Editing a nanobody against a Hyphomicrobiales nitrate reductase

The surface this nanobody covered was a set of beta strands and adjoining loops, with exposed backbone edges, hydrophobic side chains and several positive charges. It belonged to a nitrate reductase from Hyphomicrobiales, and the sequence may be just one domain of that protein. Every structure and binding effect described here was predicted by computation, not measured.

Target sequence: MRFGLFGKGGPDKAQAAEQSGRIKALMREIAGLPEAAAMAVNEIICADPACPGTETVILVMNPGEKTRAFKLAMAMAEVTPEALREAVSGGA

Starting nanobody: QLQLVESGGGLVQAGGSLRLSCTASGSYSMIGWFRQGPGKEREFVAYIEVDSGRIYYADSVKGRFTISRDNAKNTLYLQMNSLKSEDTAVYYCAAIDDEDDNGLVWGKGTRVTVSS

The predicted pose of the binder on its target:
């Protein structure tokens, strides 16, 4: 139990930050990213009630290269190494 | 080659509104807005998937910001209402080119400063 987890934005915000860190670590390993690579991981919310779901977007920003975007149709907590490998290899 | 040009940034008081524009010179499969505040990582704000028409927002802006397109002008808009000091950032238009799988093309950015 961590006091900071309960005092700064509630459990959901603290869990999202922890899951973001987990996903960045997995992505760096799976995609072989250098230490200089920057990443952003965000949960995104569809504005249409007809698509009720949380999805995850990962940006990989390598200096001097195009930023790459990867979208997974699942919340951060649901992201697995298998899902990340498929997103990276699919690139389609 | 897809190119993006943003406009509409400026100084605004907290509680105020601004409308950003992004004109695209080509086709894209997704287009949206990102921002980078001082000393912070670039973060997602809002985007539209062209094929589905689906619109997505970051939780921090949902209900305050509205993304929309004028297809005849190939222009993306971001209407920003109820602005807060934490919205201060350089706002970037970004799109995935139809010819690319997931590589983003970025505009040069437009600065929004929210003063209290």
């Amino acid at each position: 139990m961590r006091f900071g987890l309960f005092g700064k934005g509630g459990p959901d915000k603290a869990q999202a930050a922890e899951q973001s860190g987990r996903i960045k670590a997995l992505m760096r390993e799976i995609a072989g990213l250098p230490e200089a690579a920057a990443m952003a991981v965000n949960e995104i919310i569809c504005a249409d009630p007809a698509c009720p779901g949380t999805e995850t977007v990962i940006l990989v920003m390598n200096p001097g290269e195009k930023t790459r975007a990867f979208k997974l149709a699942m919340a951060m907590a649901e992201v697995t190494p298998e899902a990340l490998r498929e997103a990276v290899s699919g690139g389609a | 080659q897809l190119q993006l040009v943003e406009s509409g940034g400026g100084l605004v008081q907290a509680g105020g509104s601004l409308r950003l524009s992004c004109t695209a010179s080509g086709s894209y499969s997704m287009i949206g807005w990102f921002r980078q505040g001082p000393g912070k990582e670039r973060e997602f704000v809002a985007y539209i998937e062209v094929d589905s028409g689906r619109i997505y927002y970051a939780d921090s802006v949902k209900g305050r910001f509205t993304i929309s397109r004028d297809n005849a002008k190939n222009t993306l808009y971001l209407q920003m209402n109820s602005l807060k000091s934490e919205d201060t950032a350089v706002y970037y238009c970004a799109a995935i080119d139809d010819e690319d799988d997931n590589g983003l093309v970025w505009g040069k950015g437009t600065r929004v400063t929210v003063s209290s």

Numbering runs sequentially along each chain, without an antibody scheme. At the start, binder Ile55 and Tyr57 made backbone hydrogen bonds with target Ala47 and Ile45, while binder Asn102 and Leu104 paired likewise with target Ala69 and Thr67. Each step edited the current lead, meaning the best nanobody so far.

Step 1 put lysine in place of Asp101, and predicted affinity increased. The aspartate had only grazed target Arg68, whereas the lysine hydrogen-bonded to the backbone of target Gly90. Its longer reach probably helped. Binder Trp106 also gained packing against target Leu59, though binder Asn102 lost its packing against target Ala69. The edit was kept.

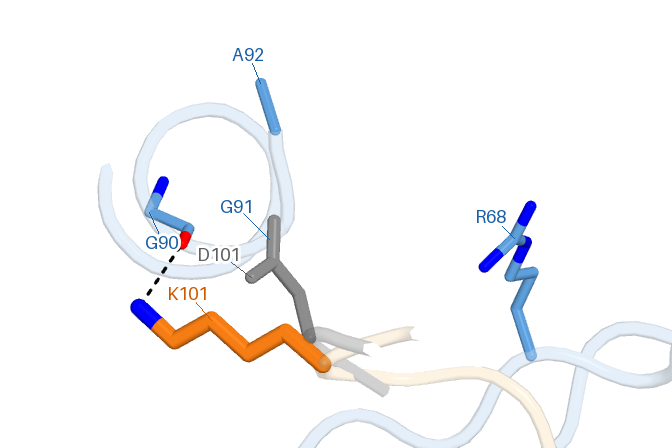
Lysine (orange) in place of Asp101 (gray), with target Arg68, Gly90, Gly91 and Ala92 (blue). In every panel, a dashed line is a polar contact in that particular model; some don't hold up in repeat predictions, and the text doesn't count them.

Step 2, glutamate in place of Tyr47 and valine in place of Gly103, was computed to be favorable. Position 47 traded packing against target Ile44 for a salt bridge with target Lys71, and the valine rested against target Lys66, which the glycine had hardly reached. Either gain might have outweighed the loss of binder Asp100's salt bridge to that lysine and of binder Leu104's packing against target Ala69. Both edits entered the current lead.

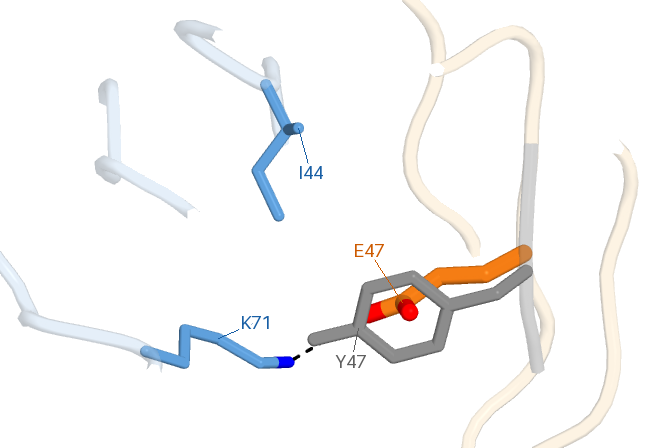
Glutamate in place of Tyr47, with target Ile44 and Lys71.

With tyrosine in place of Arg54 and serine in place of Tyr56, the step 3 variant was predicted to bind far worse. Tyr56 had lain across target Ile44, Ile45, Cys46 and Glu55, hydrogen-bonding to the glutamate. Serine reached only Ile44, and the binder shifted. The new Tyr54 touched more of the loop around target Cys51, but apparently could not make up for the missing ring.

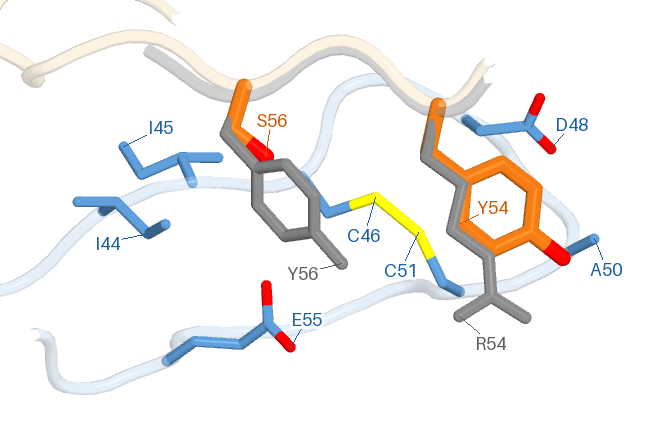
Serine in place of Tyr56 and tyrosine in place of Arg54, with target Ile44, Cys46, Cys51 and Glu55.

Step 4 tried threonine in place of Asn102 and lysine in place of Leu104, and predicted affinity decreased. The old pair had hydrogen-bonded to target Ala69 and Thr67, while the new pair met only target Lys66. Binder Lys101 took over the backbone bond to Ala69, but contacts with target Lys24 and Asn42 disappeared, suggesting a wider rearrangement that cost more than it returned.

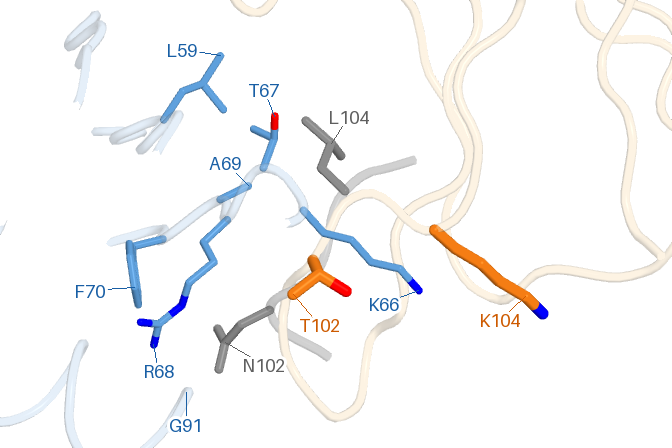
Threonine in place of Asn102 and lysine in place of Leu104, with target Lys66, Thr67, Ala69 and Phe70.

Arginine in place of Asn102 and serine in place of Leu104, in step 5, were predicted to be severely damaging. The backbone pairing survived, but the arginine brought its positive charge close to target Arg68 and gave up target Phe70. Serine hydrogen-bonded to target Thr67 without leucine's packing, and binder Trp106 lost its hydrogen bond there. Repulsion and poorer packing could both have contributed.

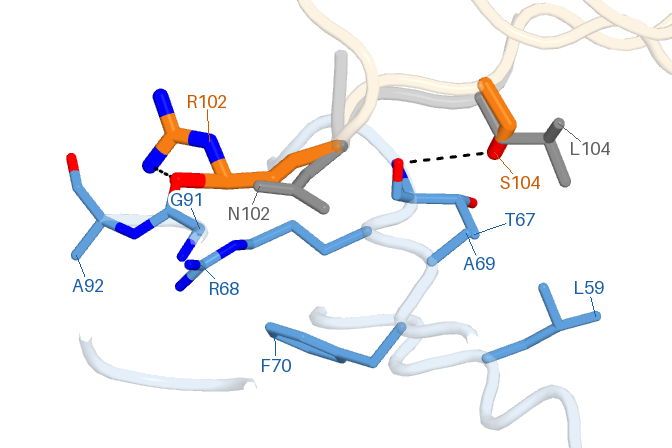
Arginine in place of Asn102 and serine in place of Leu104, with target Thr67, Arg68, Ala69 and Gly91.

Step 6 introduced tyrosine in place of Asn102 and tryptophan in place of Val103, which was computed to be unfavorable. The tyrosine reached target Gly91, and the tryptophan spread over target Lys66, Thr67 and Arg68. However, asparagine's side-chain hydrogen bond to the target Ala69 backbone and its packing against target Phe70 were gone, and these may have mattered more than extra coverage.

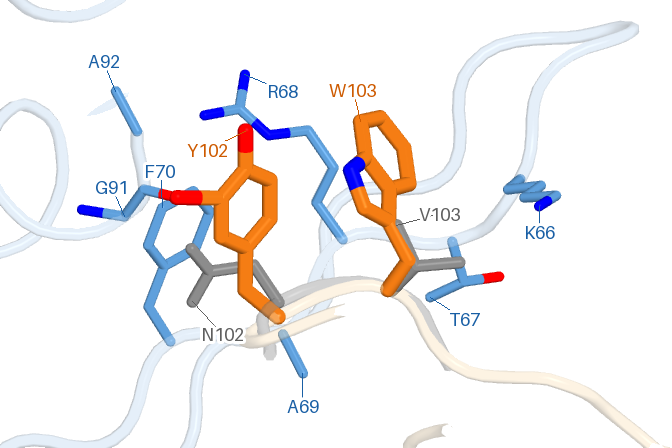
Tyrosine in place of Asn102 and tryptophan in place of Val103, with target Lys66 through Phe70 and Gly91.

In step 7, with methionine in place of Glu47 and glutamate in place of Tyr56, predicted affinity decreased sharply. The binder could not be placed reliably, so its new contacts were unknown. The edits removed a salt bridge to target Lys71 and the ring covering target Ile44, and may have put a repelling charge beside target Glu55.

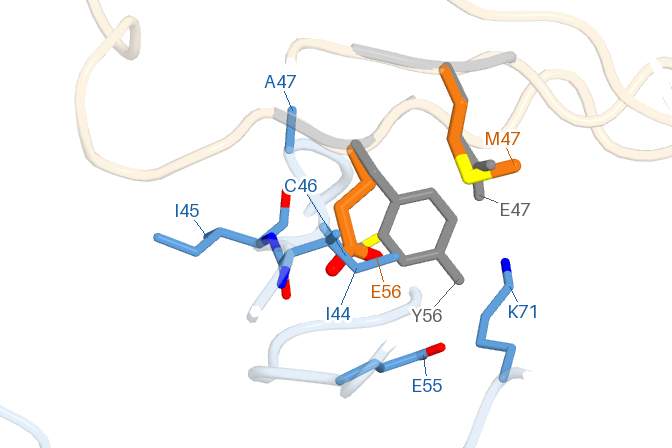
Glutamate in place of Tyr56 and methionine in place of Glu47, overlaid on the earlier pose with target Ile44, Glu55 and Lys71.

Step 8, leucine in place of Ile55 and phenylalanine in place of Leu104, was computed to be strongly unfavorable. Both positions kept their backbone bonds. Leu55 lost the packing against target Ala47, while Phe104 added contact with target Leu59 and Ala69. These modest changes did not explain so large a drop.

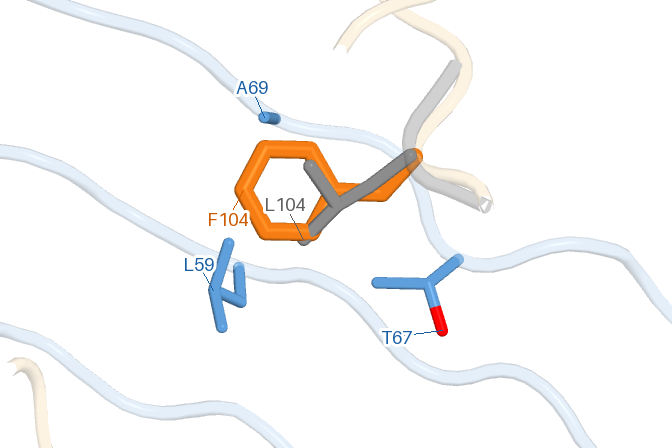
Phenylalanine in place of Leu104, with target Leu59, Thr67 and Ala69.

Step 9 paired leucine in place of Ile55 with aspartate in place of Tyr56, and the variant was predicted to bind much worse. No dependable model of the complex emerged. A short, acidic side chain would plausibly fail to cover target Ile44 and Ile45 as tyrosine had, although the leucine could have shared the blame.

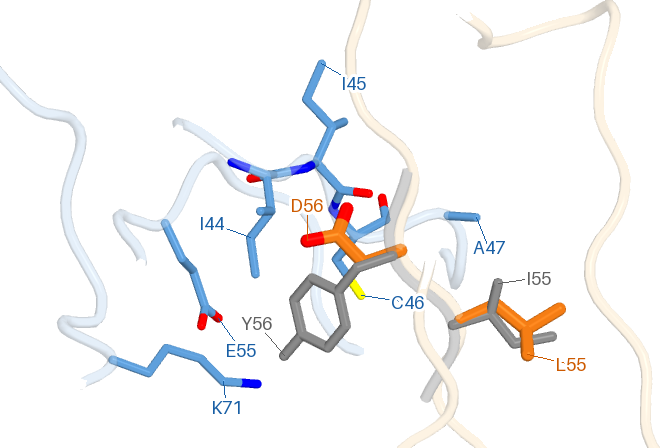
Aspartate in place of Tyr56 and leucine in place of Ile55, overlaid on the earlier pose with target Ile44, Ala47 and Glu55.

Threonine in place of Ile55 and histidine in place of Asn102, in step 10, were predicted to be tolerated, with little change. Threonine kept the backbone bond to target Ala47 but lost the packing. Histidine preserved asparagine's hydrogen bonds to target Ala69 and its contact with target Phe70, and also reached target Gly91. Binder Arg54 gained a salt bridge with target Asp48. Gains and losses may have cancelled, and the current lead stayed.

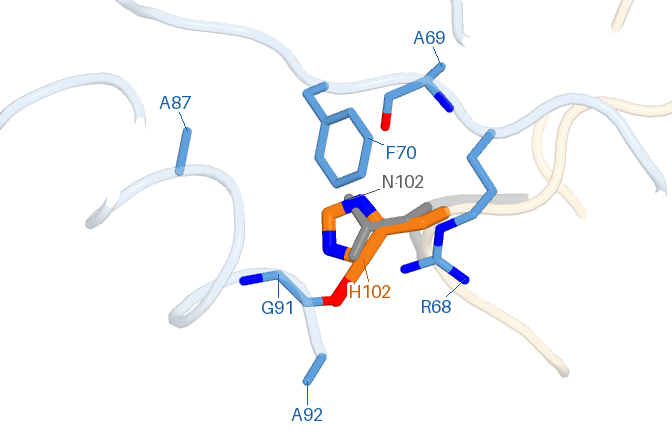
Histidine in place of Asn102, with target Ala69, Phe70 and Gly91.

Step 11 put phenylalanine in place of Tyr56 and left predicted affinity about the same. The ring still covered target Ile44, Ile45, Cys46 and Glu55, and now touched target Lys71, but the hydrogen bond to Glu55 was gone. This suggested that the ring mattered more than its hydroxyl. The current lead retained tyrosine.

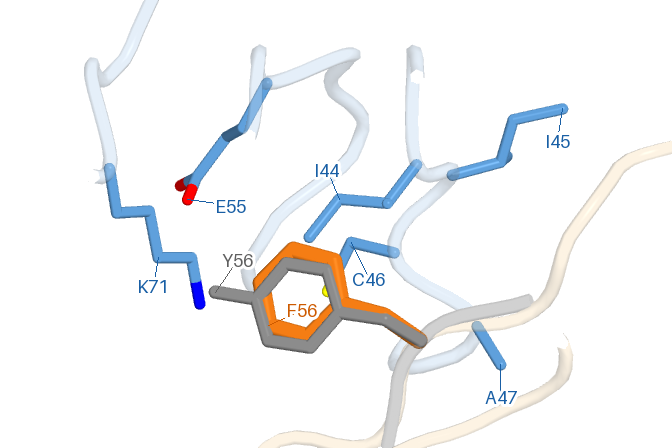
Phenylalanine in place of Tyr56, with target Ile44, Ile45, Cys46, Glu55 and Lys71.

Glycine in place of Arg54, in step 12, was predicted to be damaging. Arginine had leaned against target Cys51, whereas glycine made no lasting contact. The lost packing, or the extra flexibility glycine gives a loop, could have accounted for this.

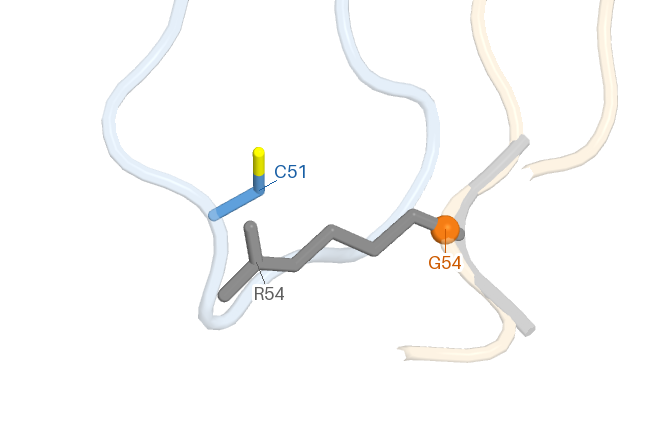
Glycine in place of Arg54, with target Cys51.

Step 13 tried isoleucine in place of Tyr56, and predicted affinity decreased greatly. The binder's position on the target became uncertain. As a lone edit, this implied that hydrophobicity was not enough: a branched side chain apparently could not replace a flat ring over target Ile44 through Cys46.

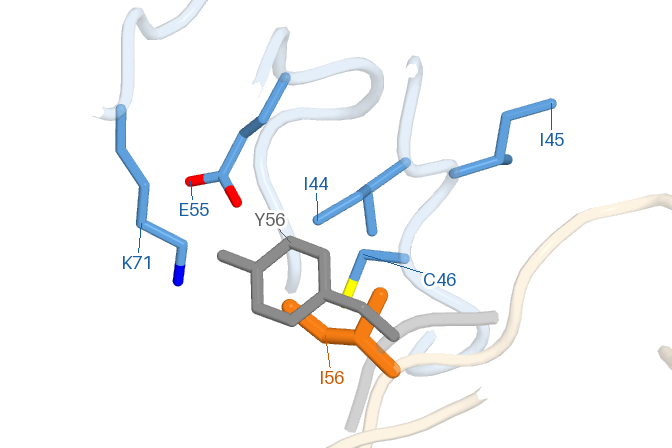
Isoleucine in place of Tyr56, with target Ile44, Ile45, Cys46 and Glu55.

Step 14, tryptophan in place of Glu49 and glutamate in place of Asn102, was computed to be highly unfavorable. It gave no trustworthy bound arrangement. Tryptophan could not maintain Glu49's salt bridge to target Lys71, and a glutamate side chain could not donate asparagine's hydrogen bond to target Ala69. Either loss might have been responsible.

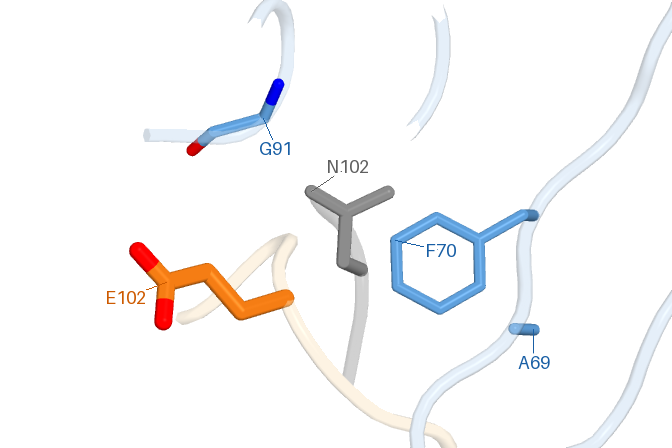
Glutamate in place of Asn102, overlaid on the earlier pose with target Ala69, Phe70 and Gly91.

With histidine in place of Leu104, the step 15 variant was predicted to bind far worse. Histidine kept leucine's contacts with target Thr67 and added target Ala69. Yet binder Asn102 lost its side-chain bond to Ala69 and its packing against target Phe70, and binder Trp106 lost its hydrogen bond to Thr67. Leucine's shape may have helped seat this whole stretch.

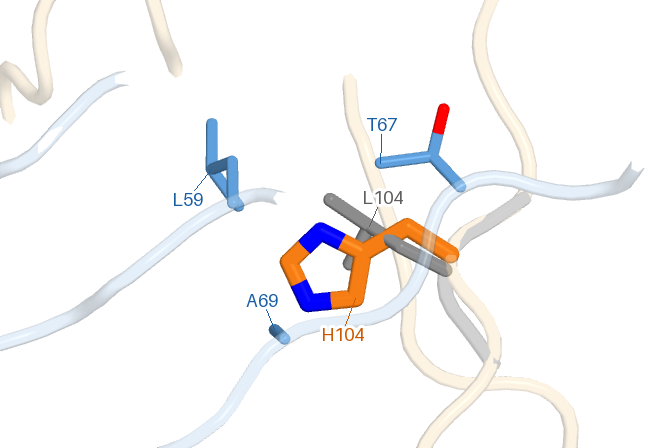
Histidine in place of Leu104, with target Leu59, Thr67 and Ala69.

Step 16 combined valine in place of Tyr56 with tyrosine in place of Asn102 and was predicted to be very damaging. The complex was too uncertain to assign contacts. Losing the ring over target Ile44 was again a likely cause, though the effect of position 102 could not be separated.

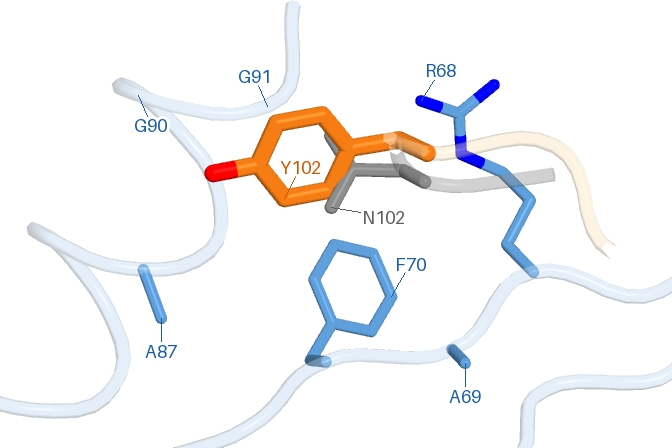
Tyrosine in place of Asn102, with target Arg68, Ala69, Phe70 and Gly91.

Threonine in place of Ser29 and serine in place of Asp98, in step 17, were predicted to be advantageous. Neither position touched the target consistently, before or after. Binder Tyr56 gained a hydrogen bond to target Lys71, so an indirect effect on loop shape was possible, but the contacts gave no clear explanation. Both edits were kept.

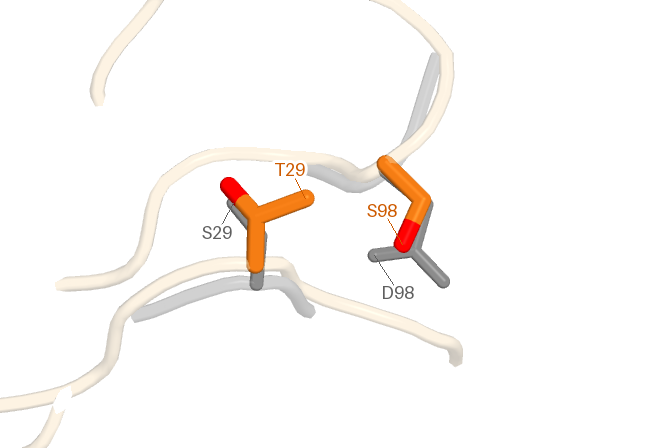
Threonine in place of Ser29 and serine in place of Asp98, with no target residue near enough to draw.

That variant was the best overall and was predicted to bind far better than the start, with a confidently modelled interface. It carried Thr29, Glu47, Ser98, Lys101 and Val103.

Final nanobody: QLQLVESGGGLVQAGGSLRLSCTASGSYTMIGWFRQGPGKEREFVAEIEVDSGRIYYADSVKGRFTISRDNAKNTLYLQMNSLKSEDTAVYYCAAIDSEDKNVLVWGKGTRVTVSS

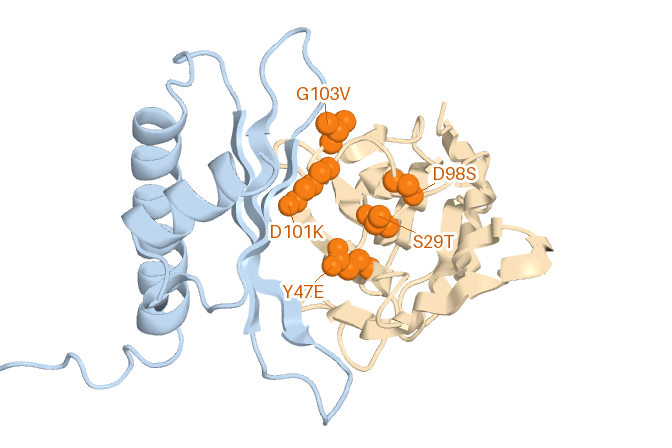
The final complex, with the target pale blue, the binder pale orange and side chains that differ from the start as orange spheres.

For this target, the predictions favored backbone pairing along both stretches: binder positions 55 and 57 against target Ala47 and Ile45, and binder positions 102 and 104 against target Ala69 and Thr67. On the binder, they favored tyrosine or phenylalanine at 56, leucine at 104, and asparagine or perhaps histidine at 102 to donate a hydrogen bond to the target backbone. The best design also set glutamates at 47 and 49 around target Lys71, arginine at 54 against target Cys51, and valine at 103 against target Lys66. Binder Phe34, Phe44 and Trp106 covered target Leu59 and Ile44 but were never varied.

The predictions argued most directly against a nonaromatic residue at binder position 56, glycine at 54 and histidine at 104. Paired edits also cautioned against charge or tyrosine at 102, other replacements for Leu104, leucine at 55, and removing either glutamate facing target Lys71.